# Mutating a minibinder against a TetR/AcrR family regulator

The target is a TetR/AcrR family transcriptional regulator from Bacillales. Its binding site is a mostly helical surface, with leucines and other nonpolar side chains flanked by charged ones.

Target sequence: MSKGSLYHHFPNGKEELLIACLESLSDTITLDIESIFSHYPTTQESIVAMIDKIIKKYETEGTITGHTFTSIVSEMGSLSDAVRKACISLYTKIEAIYESKLVAEGVSIEKAKAKALMITATIEGGIMLCLTKKTSEPLIVIAQTFQKTS

Starting binder, 67 residues: MLEELKEAIERGDLEAVIEILKEARKTMDKKELRRMGERLADEFEDSDDPELRPIARVIDALMRSLQ

The binder lays its fourth helix along the target's L17, L18, C21 and L25 and forms salt bridges with the target's K14 and E75. Every structure and verdict on binding here comes from computation, with nothing measured. Mutations are all in the binder, and each mutant is built on the running best and compared with it.

1. What does D49S do? The binder's D49 sits in a loop and forms a salt bridge with the target's K14. With serine there, the modelled interface improves, and this mutant becomes the running best. S49 has no steady contact with the target, so the salt bridge appears dispensable, though the contacts do not explain the gain.

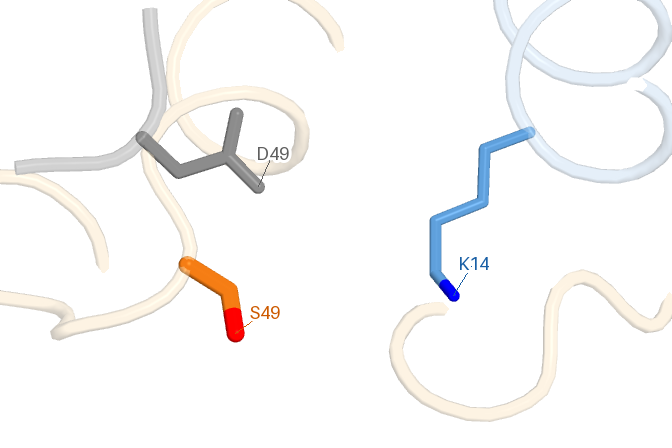
D49S near the target's K14, with the old side chain in gray, the new one in orange and target residues in blue. Dashes in these pictures mark polar contacts in a single prediction; the text follows the consensus of the predictions, so the two can differ.

2. How does L62Y fare? L62, on the binder's fourth helix, rests against the target's S24 and L25. The modelled interface deteriorates sharply, and leucine stays. Tyrosine reaches the same residues, while the binder's R57 gains a hydrogen bond to the target's S71 and its A61 meets the target's T68. The bulky ring may force the helix to sit differently.

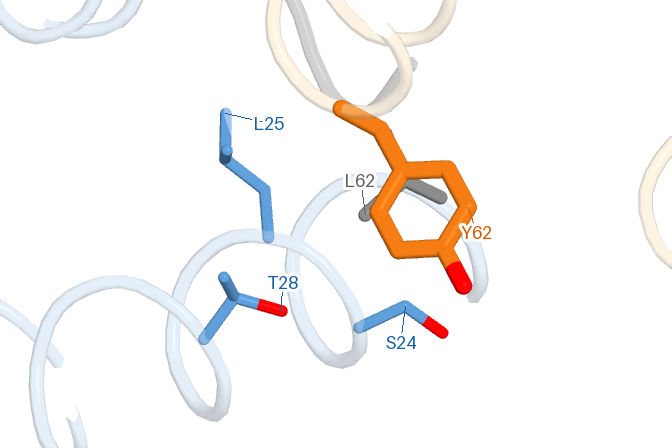
L62Y with the target's S24, L25 and T28.

3. What about V17I+L52V+S65T? The binder's V17, on its second helix, touches the target's L17, while L52 and S65 on the fourth touch the target's K14 and T28. Together these mutations cause a large deterioration in the modelled interface and are dropped. Each new residue keeps its partner, but the binder's R34 loses its packing against the target's E61. No single mutation can be blamed.

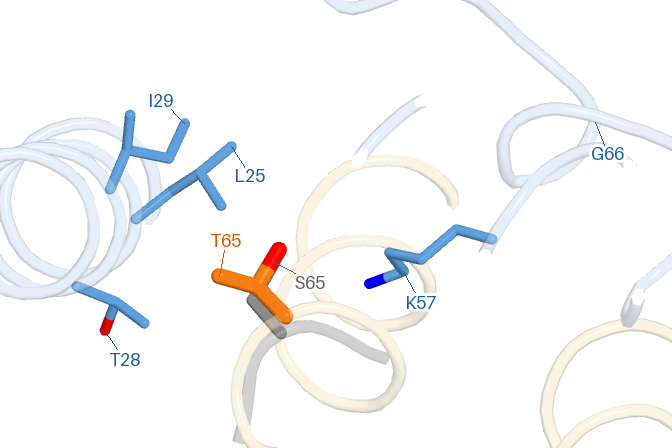
S65T among the target's L25, T28, I29 and K57.

4. What happens with L14R? L14, on the binder's second helix, lies against the target's L17 and A20. Arginine improves the modelled interface and is carried forward. In this model it touches only A20. A positive charge might suit the neighborhood of the target's E16, but no salt bridge appears, so that is a guess.

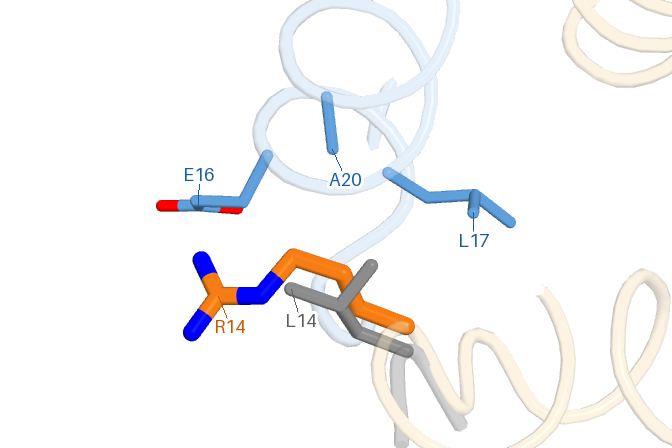
L14R beside the target's E16, L17 and A20.

5. Does P54M make a difference? P54, early in the binder's fourth helix, contacts the target's L18 and M76. The modelled interface is essentially unchanged, so proline remains. Methionine keeps both partners and extends to the target's I72 and E75, while the binder's E51 loses its packing with the target's K14. There seems to be room for a longer side chain, but no reward.

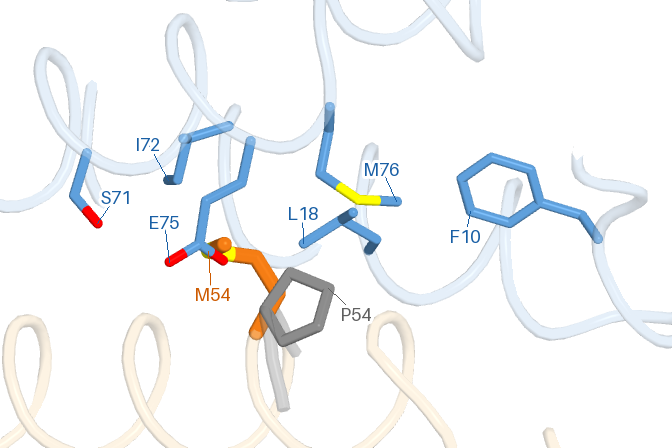
P54M with the target's L18, I72, E75 and M76.

6. Where does R64L lead? The binder's R64, near the end of the fourth helix, has a hydrogen bond involving backbone with the target's K57. Here the modelled interface deteriorates, and arginine is retained. That bond survives and the binder's E51 gains a salt bridge to the target's K14, but the binder's V58 loses the target's I72. Leucine may be a poor match for the polar surroundings of position 64.

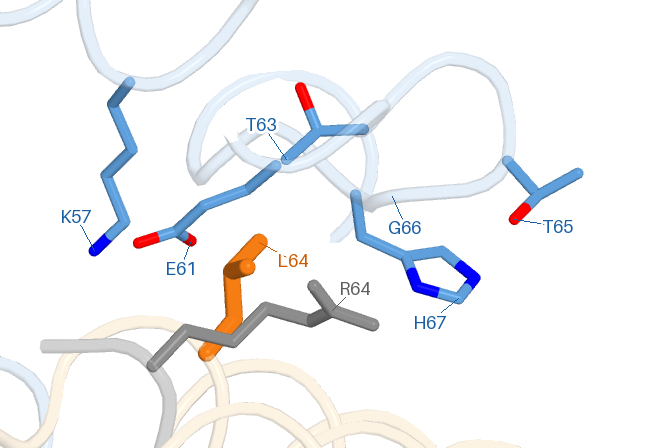
R64L near the target's K57, E61, T63 and T65.

7. What comes of S65F? The binder's S65 makes a small contact with the target's T28. Swapping in phenylalanine makes the modelled interface deteriorate, so serine stays. The ring spreads over the target's T28, I29, D32, G66 and H67. Touching more is not necessarily fitting better: a large nonpolar group may crowd this partly polar patch.

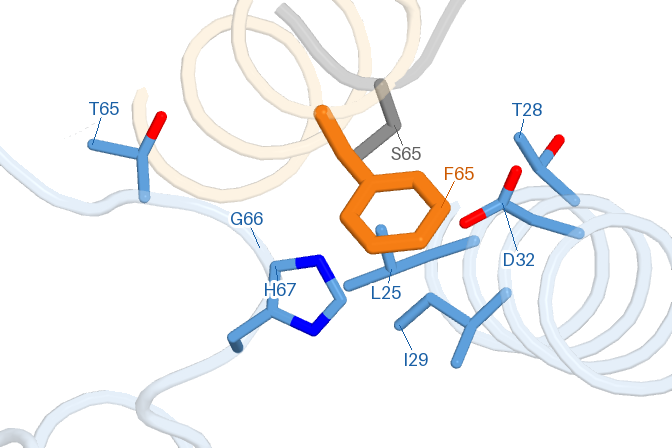
S65F among the target's T28, I29, D32, G66 and H67.

8. And R57K+L62I+S65N? On the binder's fourth helix, R57 pairs with the target's E75, L62 touches its S24 and L25, and S65 its T28. The modelled interface holds about level, and the running best stands. Lysine preserves the salt bridge, isoleucine adds the target's C21, and asparagine only grazes the target's L25, T28 and K57. These modest swaps seem tolerated as a set.

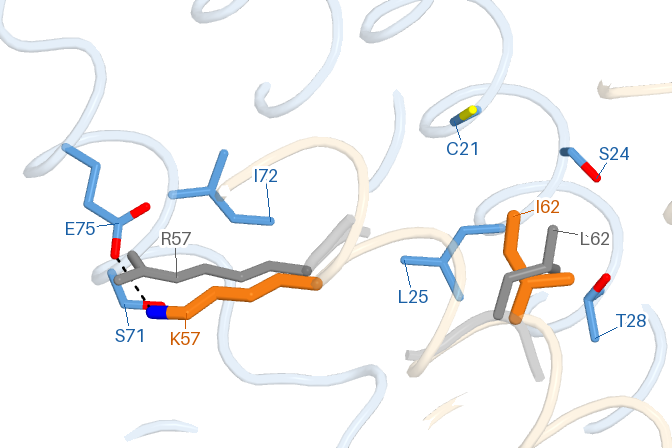
L62I and R57K with the target's C21, S24, L25 and E75.

9. How does R34I+E51Y+P54A turn out? R34, on the binder's third helix, forms a salt bridge with the target's E61. The binder's E51 lies against the target's F10, P11 and K14, and P54 against its L18 and M76. The modelled interface improves, and all three mutations enter the running best. Y51 contacts the target's K14, E15, L18 and L79 and hydrogen bonds to the backbone of L79, which the binder's P50 now touches too. A54 keeps proline's partners, I34 scarcely reaches the target's E61, and V58 loses the target's L18 and I72. Tyrosine's mix of packing and hydrogen bonding is a plausible cause, but it is never tested alone.

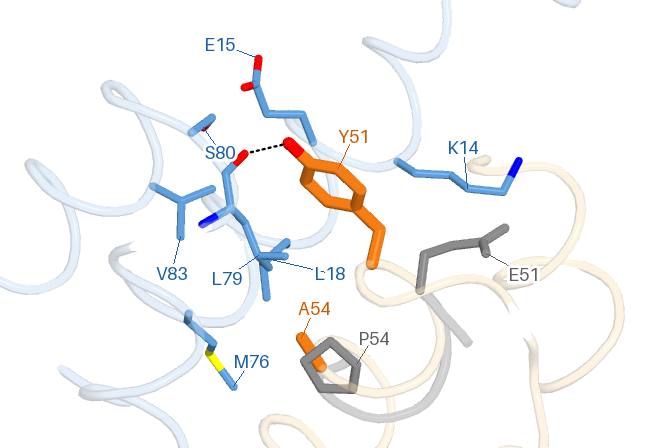
E51Y and P54A with the target's K14, E15, L18, M76 and L79.

10. Does E43A matter? E43, on the binder's third helix, has no lasting contact with the target. Little changes in the modelled interface, and the mutation is left behind. Alanine makes no steady contact either, as expected away from the site, although the binder's R57 slips off the target's I72.

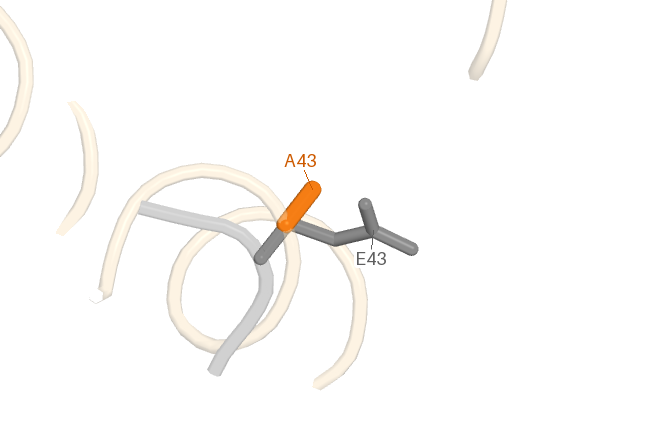
E43A, with no target residue close enough to be drawn.

11. What if S49D puts the original aspartate back? The binder's S49 now just brushes the target's K14. The modelled interface comes out about the same, and serine is kept. The salt bridge returns, while the binder's E10 loses a backbone hydrogen bond with the target's K14 and R57 loses the target's I72. Serine's earlier advantage may therefore depend on the surrounding sequence.

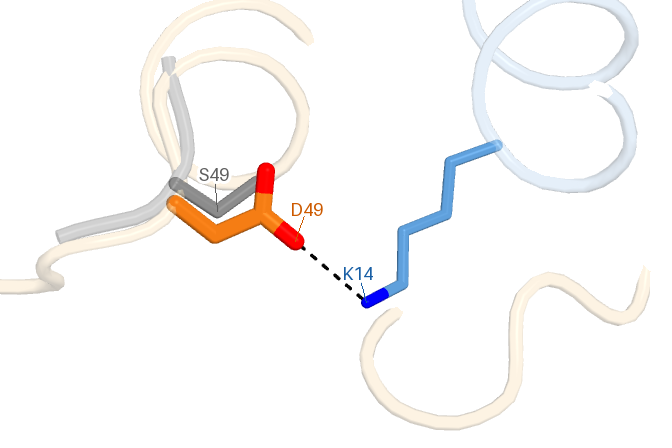
S49D beside the target's K14.

12. What is the effect of K30W+I55Y+A61S? K30, on the binder's third helix, sits near the like-charged K57 of the target. On the fourth, I55 nestles against the target's K14, L17 and L18, and A61 against its L25. The modelled interface deteriorates drastically, and the mutant is discarded. The prediction cannot place the binder reliably, so there are no new contacts to read. Tyrosine could overfill the central spot at 55, but the large tryptophan is also a suspect.

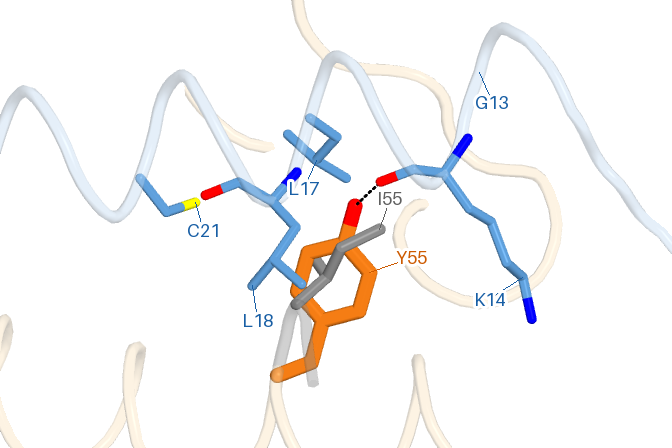
I55Y with the target's K14, L17, L18 and C21.

13. How about I34M+E43A+L62I? The binder's I34 skims the target's E61, E43 has no steady partner, and L62 meets the target's S24 and L25. No real shift in the modelled interface follows, and none of the three is adopted. M34 and A43 remain peripheral, I62 again adds the target's C21, and R57 loses the target's I72. Position 62 appears to accept another aliphatic side chain of leucine's size.

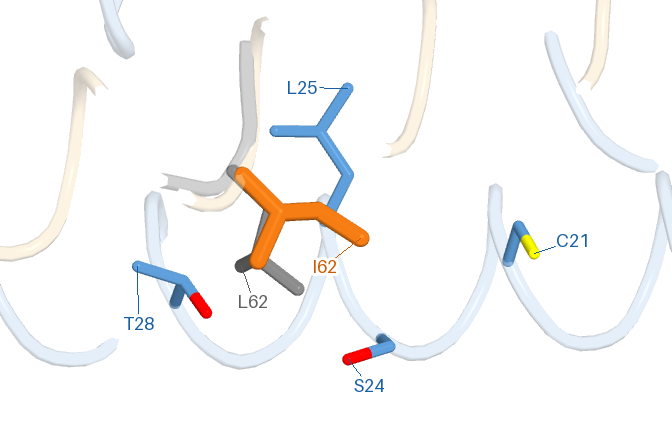
L62I with the target's C21, S24, L25 and T28.

14. What does A61P bring? The binder's A61 faces the target's L25 from within the fourth helix. With proline the modelled interface deteriorates, so alanine remains. The L25 contact persists and a few others appear, but the binder's Y51, I55 and V58 lose the target's L18, K14 and C21, respectively. Proline cannot donate a backbone hydrogen bond and probably distorts the helix.

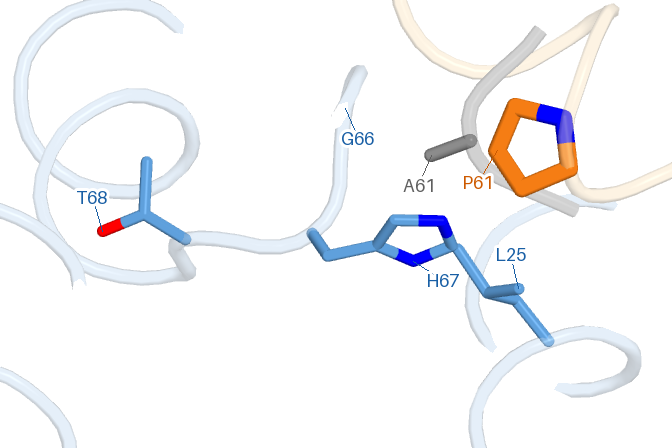
A61P near the target's L25, H67 and T68.

15. And A61S on its own? This replaces the same binder alanine, against the target's L25. The modelled interface stays much as it was, as does the running best. Serine keeps that contact, while the binder's R57 reaches the target's H67 and R64 hydrogen bonds to the target's T65. A small residue with an ordinary backbone seems sufficient, which points to K30W, I55Y or the combination as the trouble in mutant 12.

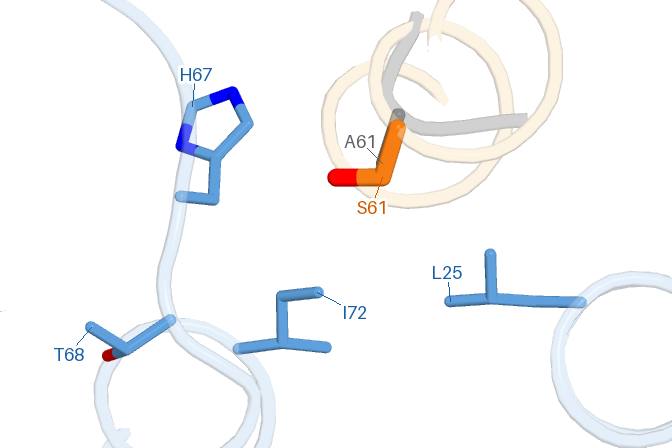
A61S near the target's L25, H67, T68 and I72.

16. How does L52Q play out? The binder's L52 leans on the target's K14. There is no appreciable change in the modelled interface, and leucine stays. Glutamine makes the same contact, and the binder's R57 trades the target's I72 for H67. Packing against a lysine apparently does not demand a fully nonpolar partner.

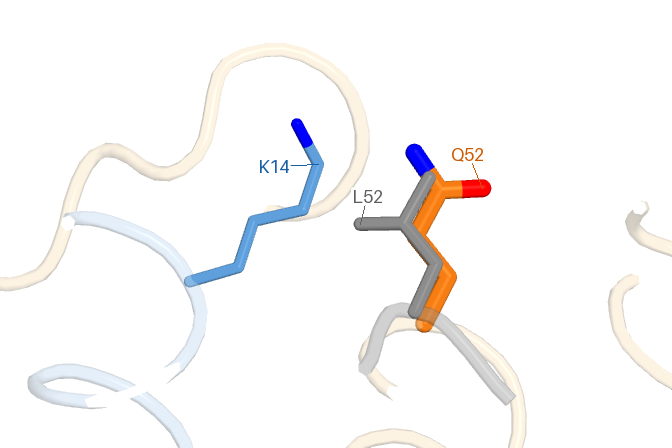
L52Q beside the target's K14.

17. What follows from R64N? The binder's R64 still has its backbone hydrogen bond with the target's K57. The modelled interface is about as good as before, and arginine is kept. Asparagine holds that bond and touches the target's T65, while the binder's K30 pairs with the target's E61 and R57 reaches the target's H67. Set beside R64L, tried on an earlier design, this suggests polarity matters more here than charge.

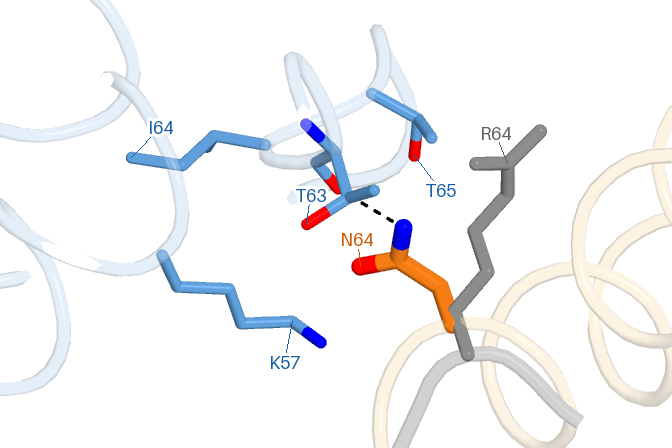
R64N with the target's K57, T63, I64 and T65.

The best design overall is mutant 9, carrying L14R+R34I+D49S+E51Y+P54A. Its interface is confidently predicted and greatly improved over the starting model.

Final sequence: MLEELKEAIERGDREAVIEILKEARKTMDKKELIRMGERLADEFEDSDSPYLRAIARVIDALMRSLQ

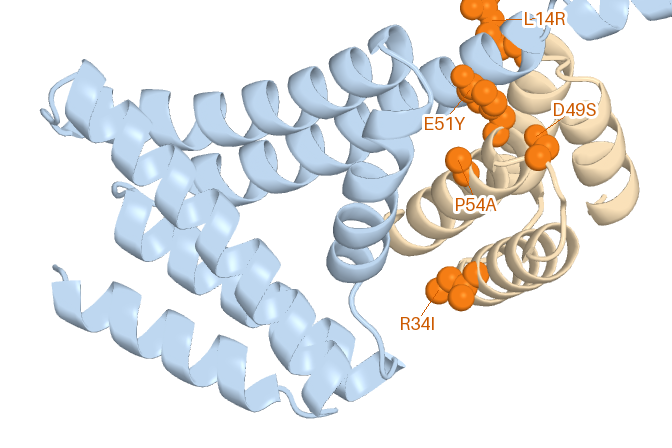
The final complex, with the target in pale blue, the binder in pale orange and side chains that differ from the start as orange spheres.

The predictions favor an unbroken fourth helix whose aliphatic I55, V58, I59 and L62 cover the target's stretch from L17 to L25, with the binder's I9 and V17 also meeting the target's L17. Binder position 62 takes leucine or isoleucine, 61 a small alanine or serine, and 57 a positive side chain facing the target's E75.

Around that core, the favored binder has arginine at 14, a polar residue at 64 and serine at 65. Tyrosine at 51, reaching the target's L79, belongs to an improving set with I34 and A54, while a salt bridge from position 49 is optional. The predictions argue against aromatic rings at 62 or 65, proline at 61 and leucine at 64, and against the combinations V17I+L52V+S65T and K30W+I55Y+A61S.